Interviewer: How does a nanobody grip a helical surface where hydrophobic side chains lie among charged ones? That is the problem posed by this site on YojE, from Bacillaceae.

The target sequence is: MDGKDLLHAYRQLWVNRSLTVEKNEIETLFIAIEKDLKDEMTHPRLRKSFNEKFHLAIKRIVSSLLSDNQKVKLIDCHIVVLEKLKKNNEGER

The starting nanobody is: QLQLVESGGGLVQAGGSMRLSCAASRNTYNGFVGWHRQAPGKQRELVAKIILDVTDHADSVKGRFTISRDNTKNTVYLQMNSLKVEDTAVYYCAAYDYVIDREYWGQGTQVTVSS

Folding the sequences together gives this model.
Amino acid sequence: MDGKDLLHAYRQLWVNRSLTVEKNEIETLFIAIEKDLKDEMTHPRLRKSFNEKFHLAIKRIVSSLLSDNQKVKLIDCHIVVLEKLKKNNEGER
Amino acid sequence: QLQLVESGGGLVQAGGSMRLSCAASRNTYNGFVGWHRQAPGKQRELVAKIILDVTDHADSVKGRFTISRDNTKNTVYLQMNSLKVEDTAVYYCAAYDYVIDREYWGQGTQVTVSS
């Protein structure tokens, strides 16, 4: 599966979320997942934790109409991003 | 602590094929692994990358080059077909550990495409 196809699958999880294209499709996908798990679209005082956002993201993927292969790859990406966020920001809400 | 060793470079005629190998000292499945190249007098450019078996290729090599991985050997490959003289460069394997934000580079392997 190439990065363009996986980014397209990720975009299908959202109704009106536009993504800024970064250097390439894979990098765009990872940045988008980072922003979602950090709850960056929410006012700072109301942001959910990384774990809460991760839980919501996995539920969104699993309940979607994406193929099983697309679902597994998106879940893999979210796991890697969550690991980074927890390692770099341990103790942060 | 991650070592990368490229192999498989050399001289090839235009239209030919060659496969580069990047052997890693540990598993890189959850990290980015990429092939970069630098032609004489040019900036180094990304050719292809792989993470979680998801791949991207530069437009200049799409349809001709394919990145792949063998996790049992901790090795990432670049299959290069329909080679052109302009593909002549030093090819570098690079890995980026996304979790700890660390970058690792091999020493490079020369690919020379003759007309």
């Amino acid at each position: 599966m190439d990065g363009k196809d996986l980014l397209h699958a990720y975009r299908q999880l959202w109704v009106n979320r536009s993504l800024t294209v970064e250097k390439n499709e894979i990098e765009t996908l990872f940045i988008a997942i980072e922003k979602d798990l950090k709850d960056e679209m929410t006012h700072p005082r109301l942001r959910k934790s990384f774990n809460e956002k991760f839980h919501l993201a996995i539920k969104r993927i699993v309940s979607s109409l994406l193929s099983d292969n697309q679902k597994v790859k998106l879940i893999d990406c979210h796991i890697v991003v969550l690991e980074k966020l927890k390692k770099n920001n341990e103790g942060e809400r | 602590q991650l070592q990368l060793v490229e192999s498989g470079g050399g001289l090839v005629q235009a239209g030919g094929s060659m496969r580069l190998s990047c052997a890693a000292s540990r598993n890189t499945y959850n990290g980015f692994v990429g092939w970069h190249r630098q032609a004489p007098g040019k900036q180094r450019e990304l050719v292809a990358k792989i993470i979680l078996d998801v791949t991207d290729h530069a437009d200049s090599v799409k349809g001709r080059f394919t990145i792949s991985r063998d996790n049992t050997k901790n090795t990432v490959y670049l299959q290069m077909n329909s080679l052109k003289v302009e593909d002549t460069a030093v090819y570098y394997c690079a890995a980026y550990d996304y979790v700890i934000d660390r970058e690792y580079w091999g020493q490079g392997t020369q690919v020379t495409v003759s007309s």

Designer: It has to cover the hydrophobic groups while leaving the charges with water or a partner. All structures and binding effects here are computed predictions, not measurements. Numbering runs sequentially along each chain, without an antibody scheme, and each step is compared with the baseline, the best design so far.

Interviewer: What happens with V54Q in CDR2 and Y98K in CDR3?

Designer: The modelled interface deteriorates sharply, leaving no reliable placement. The binder's Val54 lies against target Asp2, Leu6 and Ile26, while its Tyr98 meets target Phe30, Val80, Val81 and Lys84 and hydrogen-bonds to Glu34. Both changes put polar groups near hydrophobic surface, so either could be responsible.

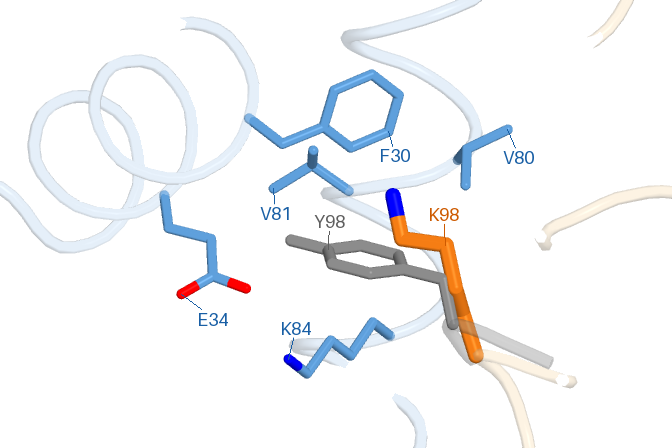
Y98K laid onto the baseline pose near target Phe30, Glu34 and Val80, with the old side chain gray, the new orange and target residues blue. Only one of the repeated predictions is pictured each time, with dashes for its possible hydrogen bonds; some don't hold up in repeat predictions, and the text doesn't count them.

Interviewer: And V54A with D56F, both in CDR2?

Designer: Again it deteriorates greatly, and the pose is uncertain. Alanine offers less hydrophobic surface, and phenylalanine cannot make binder Asp56's hydrogen bonds to the backbone of target Gly3 and Ile26. Their effects cannot be separated.

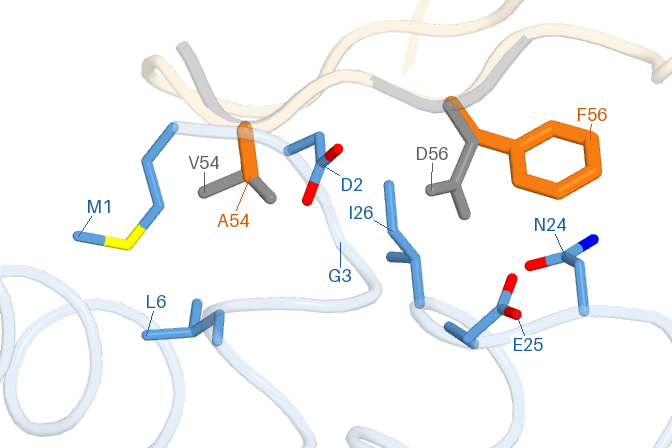
V54A and D56F laid onto the baseline pose near target Gly3, Leu6 and Ile26.

Interviewer: What about Y29N in CDR1?

Designer: The modelled interface deteriorates. Binder Tyr29 only grazes target Lys73 and Asp76, so its contacts hardly explain why the asparagine variant lacks a dependable pose.

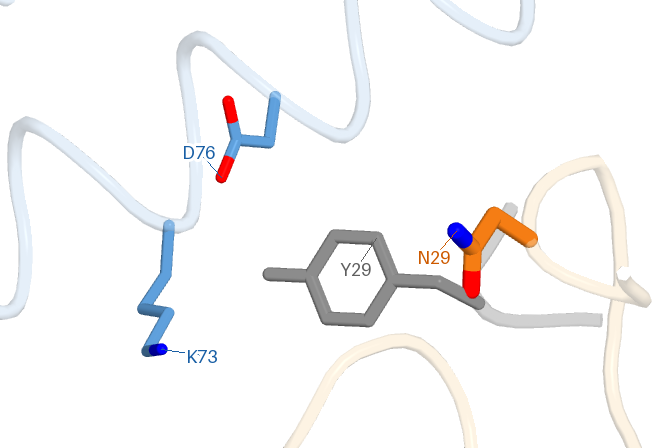
Y29N beside target Lys73 and Asp76.

Interviewer: How does F32Y in CDR1 fare with D53T in CDR2?

Designer: There is a large deterioration, with no settled pose. Binder Phe32 rests on target Ile26, where an added hydroxyl may be unwelcome. Binder Asp53 merely brushes target Met1 and Lys73, but its loss could also matter.

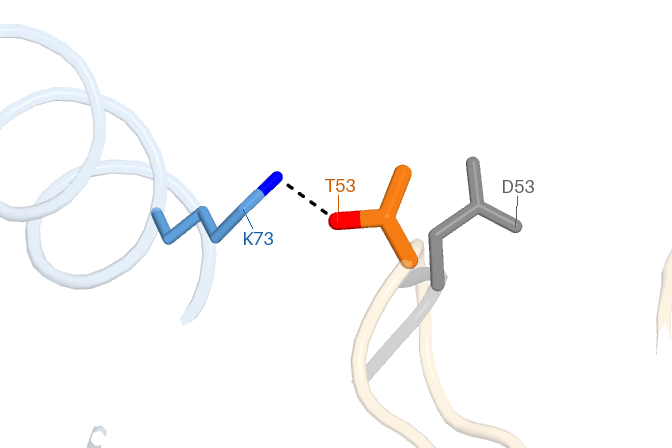
D53T beside target Lys73.

Interviewer: Suppose F32Y comes with Y29F instead?

Designer: The modelled interface still deteriorates severely, and placement is unclear. One hydroxyl disappears near target Lys73 and Asp76, and another appears at the position facing Ile26. Suspicion falls on the repeated F32Y, though neither step isolates it.

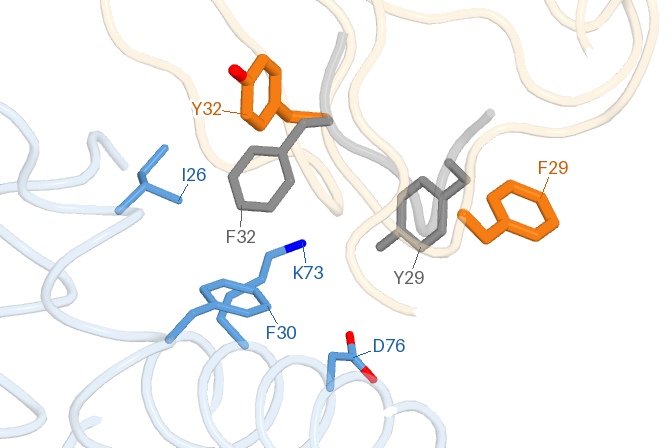
Y29F and F32Y with target Ile26, Phe30, Lys73 and Asp76.

Interviewer: What of F32K with K49W in CDR2?

Designer: It deteriorates steeply, without a trustworthy pose. Both original side chains touch target Ile26, and binder Lys49 hydrogen-bonds to target Asn24. Exchanging the places of ring and charge probably disrupts that arrangement.

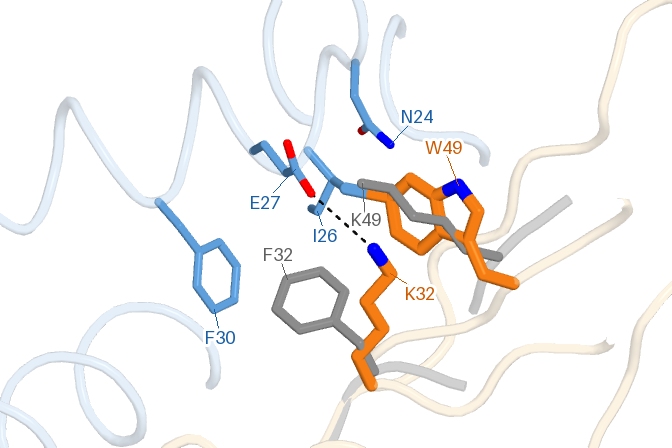
K49W and F32K with target Asn24, Ile26, Glu27 and Phe30.

Interviewer: And D53L with Y98N?

Designer: A large deterioration follows, and the pose is unresolved. Asparagine probably cannot span target Phe30, Val80 and Val81 as the tyrosine ring does, although losing binder Asp53 may contribute.

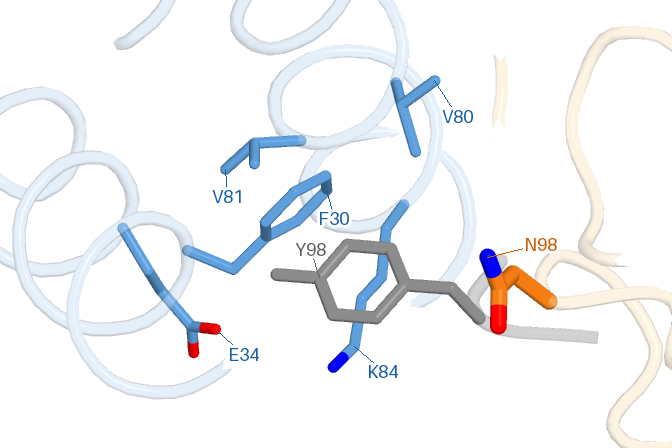
Y98N with target Phe30, Glu34, Val80 and Val81.

Interviewer: What does D53N do alone?

Designer: The modelled interface deteriorates, and placement becomes doubtful. Asparagine keeps roughly the same shape without the charge, so attraction to target Lys73 may matter despite the marginal contact.

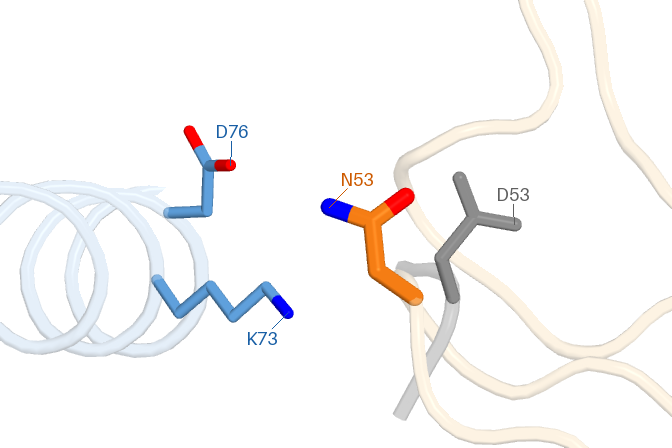
D53N near target Lys73 and Asp76.

Interviewer: And F32S alone?

Designer: Here too it deteriorates, with no firm pose. Serine is small and polar, so it likely leaves target Ile26 less covered than the phenylalanine ring does.

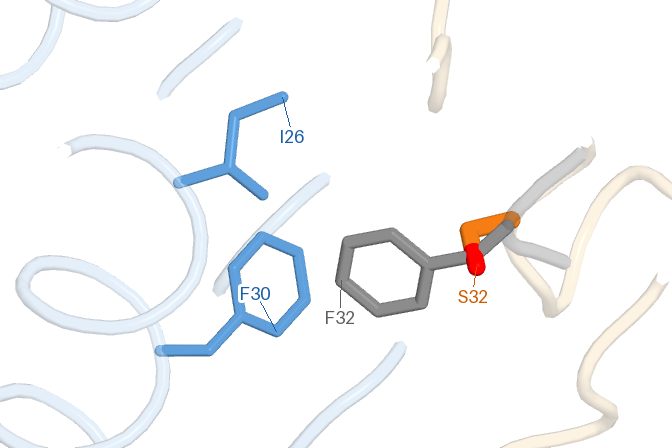
F32S near target Ile26 and Phe30.

Interviewer: What comes of D56W?

Designer: The modelled interface improves, making this the baseline. Binder Asp56 hydrogen-bonds to the target backbone but sits near the similarly charged target Glu25. Tryptophan gives up those bonds, lies against target Asn24 and Ile26, and hydrogen-bonds to Glu25. Less repulsion and broader packing plausibly explain the gain. Binder Asp53 also acquires a backbone hydrogen bond with target Met1.

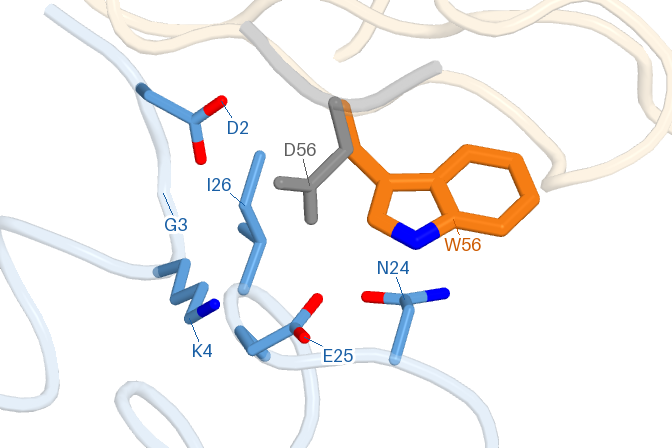
D56W with target Gly3, Asn24, Glu25 and Ile26.

Interviewer: From there, what do Y29E and V54T do?

Designer: The modelled interface deteriorates sharply, losing its defined pose. Binder Tyr29 now hydrogen-bonds to target Lys73, and glutamate might be repelled by neighbouring Asp76. Threonine would bring a hydroxyl to the target's hydrophobic Leu6 and Ile26. Either could hurt.

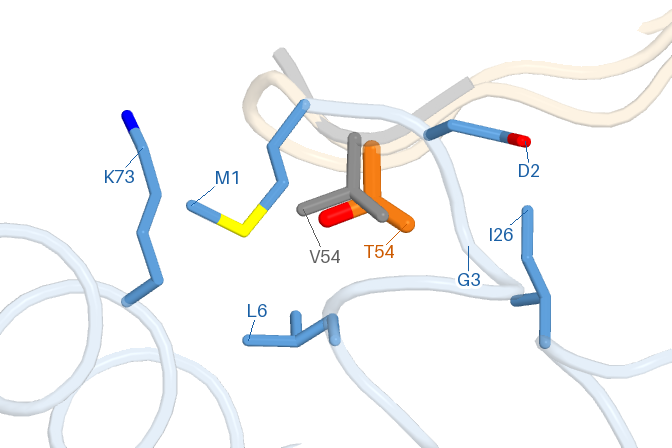
V54T near target Leu6 and Ile26.

Interviewer: How about F32L with D53E?

Designer: The deterioration is large, and placement unreliable. In this baseline, binder Phe32 touches both target Ile26 and Phe30, which leucine may cover less well. Binder Asp53 bonds through its backbone, so that contact says little about the longer glutamate.

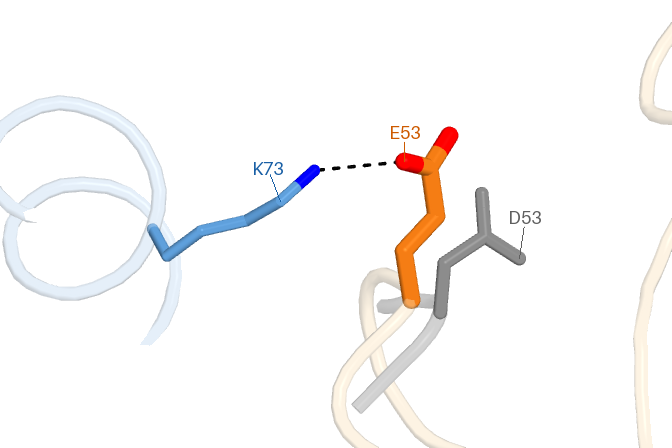
D53E beside target Lys73.

Interviewer: What about N30R in CDR1 with V99L in CDR3?

Designer: Together they improve the modelled interface, and both are kept. Binder Asn30 only skims target Val80, whereas arginine lies against it and forms a salt bridge with Asp76. Binder Leu99 retains valine's contacts with target Glu83 and Lys84 but loses Lys87. The salt bridge is an appealing explanation, though neither change is isolated.

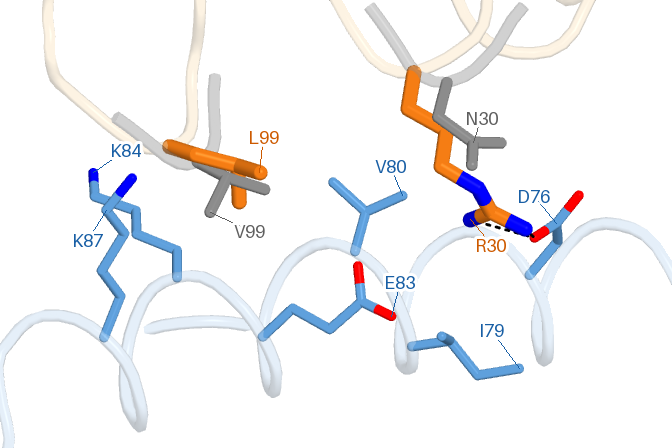
V99L and N30R with target Asp76, Val80, Glu83 and Lys84.

Interviewer: And Y29R with D101Y in CDR3?

Designer: The modelled interface deteriorates heavily, with no clear pose. Binder Tyr29 only brushes target Lys73 and Asp76 in this baseline, and binder Asp101 has no consistent partner, so the contacts leave this unexplained.

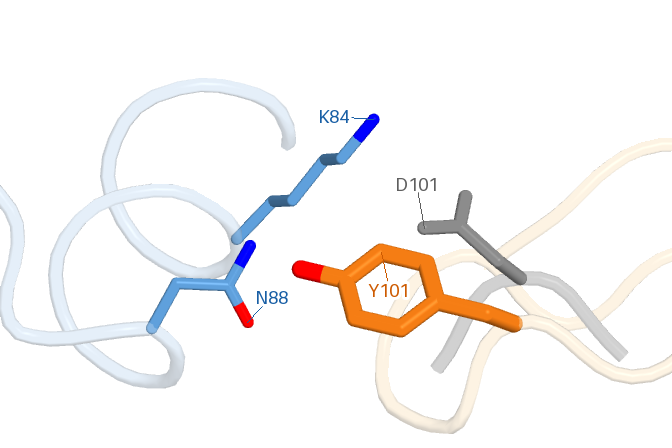
D101Y laid onto the baseline pose near target Lys84 and Asn88.

Interviewer: What does V54W do?

Designer: It causes a severe deterioration and an uncertain pose. Valine nestles against target Leu6 and Ile26, in a space probably too tight for tryptophan's double ring.

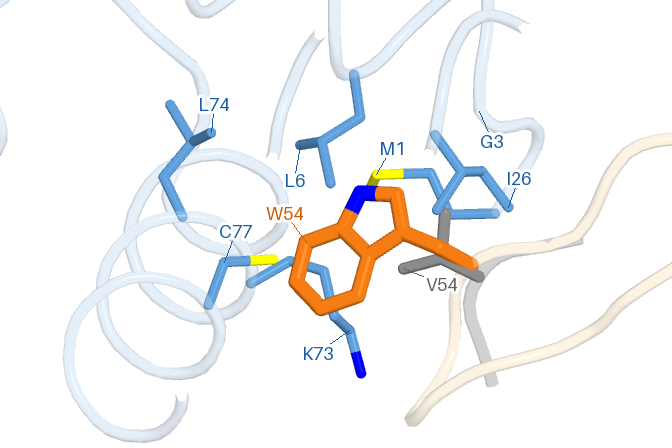
V54W laid onto the baseline pose near target Leu6, Ile26 and Cys77.

Interviewer: And V54I with G31F in CDR1?

Designer: The modelled interface improves, and both join the baseline. Isoleucine keeps the contacts with target Leu6 and Ile26, perhaps filling the space better. Binder position 31 has no stable target contact before or after. Elsewhere, binder Tyr29 gains a hydrogen bond to target Asp76, and binder Lys49 a salt bridge with target Glu27. Either change might subtly reposition the loops.

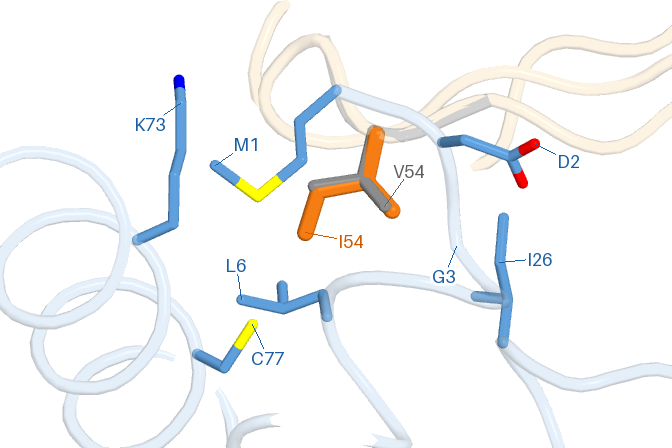
V54I near target Leu6, Ile26 and Cys77.

Interviewer: What happens with D53S and W56D?

Designer: The modelled interface deteriorates greatly. Binder Ser53 keeps the backbone bond with target Met1 and adds a hydrogen bond to Lys73, but binder Tyr29 and Leu52 lose theirs to that lysine. Aspartate gives up tryptophan's packing and sits near target Asp2 and Glu25. Repulsion there fits the earlier D56W step, though serine may share responsibility.

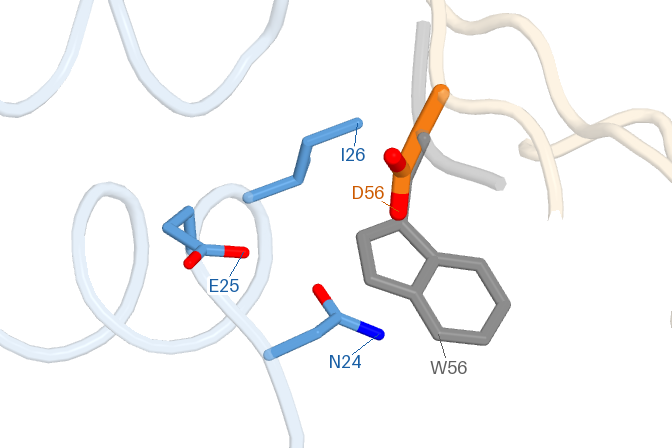
W56D with target Asn24, Glu25 and Ile26.

Interviewer: How do K49Y and L52F in CDR2 fare?

Designer: They bring a steep deterioration. Tyrosine still meets target Asn24 and Ile26 but forfeits the Glu27 salt bridge. Phenylalanine keeps leucine's contacts with target Lys73, Asp76, Cys77 and Val80. However, binder Arg30 loses target Asp76 and Val80, and binder Phe32 loses target Ile26, suggesting that added bulk displaces neighbours.

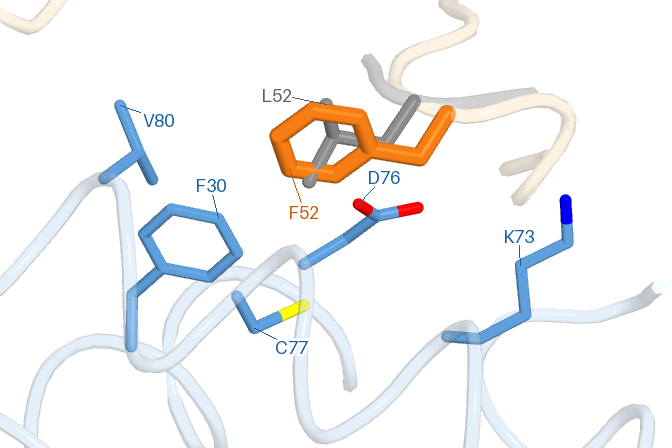
L52F with target Lys73, Asp76, Cys77 and Val80.

Interviewer: And I51Y, in the same loop?

Designer: The modelled interface deteriorates sharply. Isoleucine touches target Phe30, and tyrosine reaches Val80 as well. Yet the binder's Tyr29, Arg30 and Lys49 lose their polar links to target Lys73, Asp76 and Asn24, respectively. The larger ring may wedge the surfaces apart.

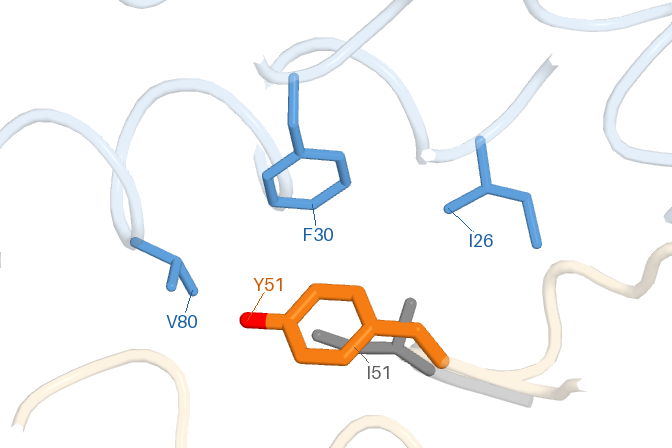
I51Y with target Ile26, Phe30 and Val80.

Interviewer: Which design is best overall?

Designer: The one carrying N30R, G31F, V54I, D56W and V99L. Its modelled interface improves greatly over the start, though it is predicted with only moderate confidence.

Its sequence is: QLQLVESGGGLVQAGGSMRLSCAASRNTYRFFVGWHRQAPGKQRELVAKIILDITWHADSVKGRFTISRDNTKNTVYLQMNSLKVEDTAVYYCAAYDYLIDREYWGQGTQVTVSS

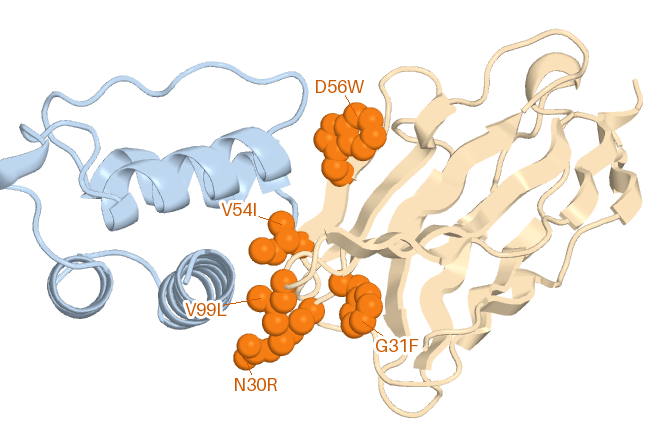
The final complex, with the target pale blue, the binder pale orange and side chains that differ from the start as orange spheres.

Interviewer: So what does this target want from a binder?

Designer: The predictions favor a closely fitted hydrophobic centre. The binder's Phe32, Ile51, Leu52, Ile54 and Tyr98 together cover the target's Leu6, Ile26, Phe30, Cys77, Val80 and Val81. That suggests aromatic rings at binder positions 32 and 98, and medium aliphatic side chains at 51, 52 and 54. Binder Trp56 extends the cover to target Asn24, while the backbones of binder Asp53 and Thr55 hold the target's N-terminus.

Around that centre, they favor complementary polar groups: binder Tyr29 and Arg30 facing target Lys73 and Asp76, binder Lys49 facing target Asn24 and Glu27, and binder Asp101 facing target Lys84. Binder Leu99 and Ile100 lie along target Glu83, Lys84 and Lys87.

On the binder, they disfavor an acid at 56, large rings at 51 or 54, a small polar residue at 32, and asparagine in place of Tyr29 or Asp53. Preferences drawn only from paired changes are less certain, and a new contact can come at the cost of those around it.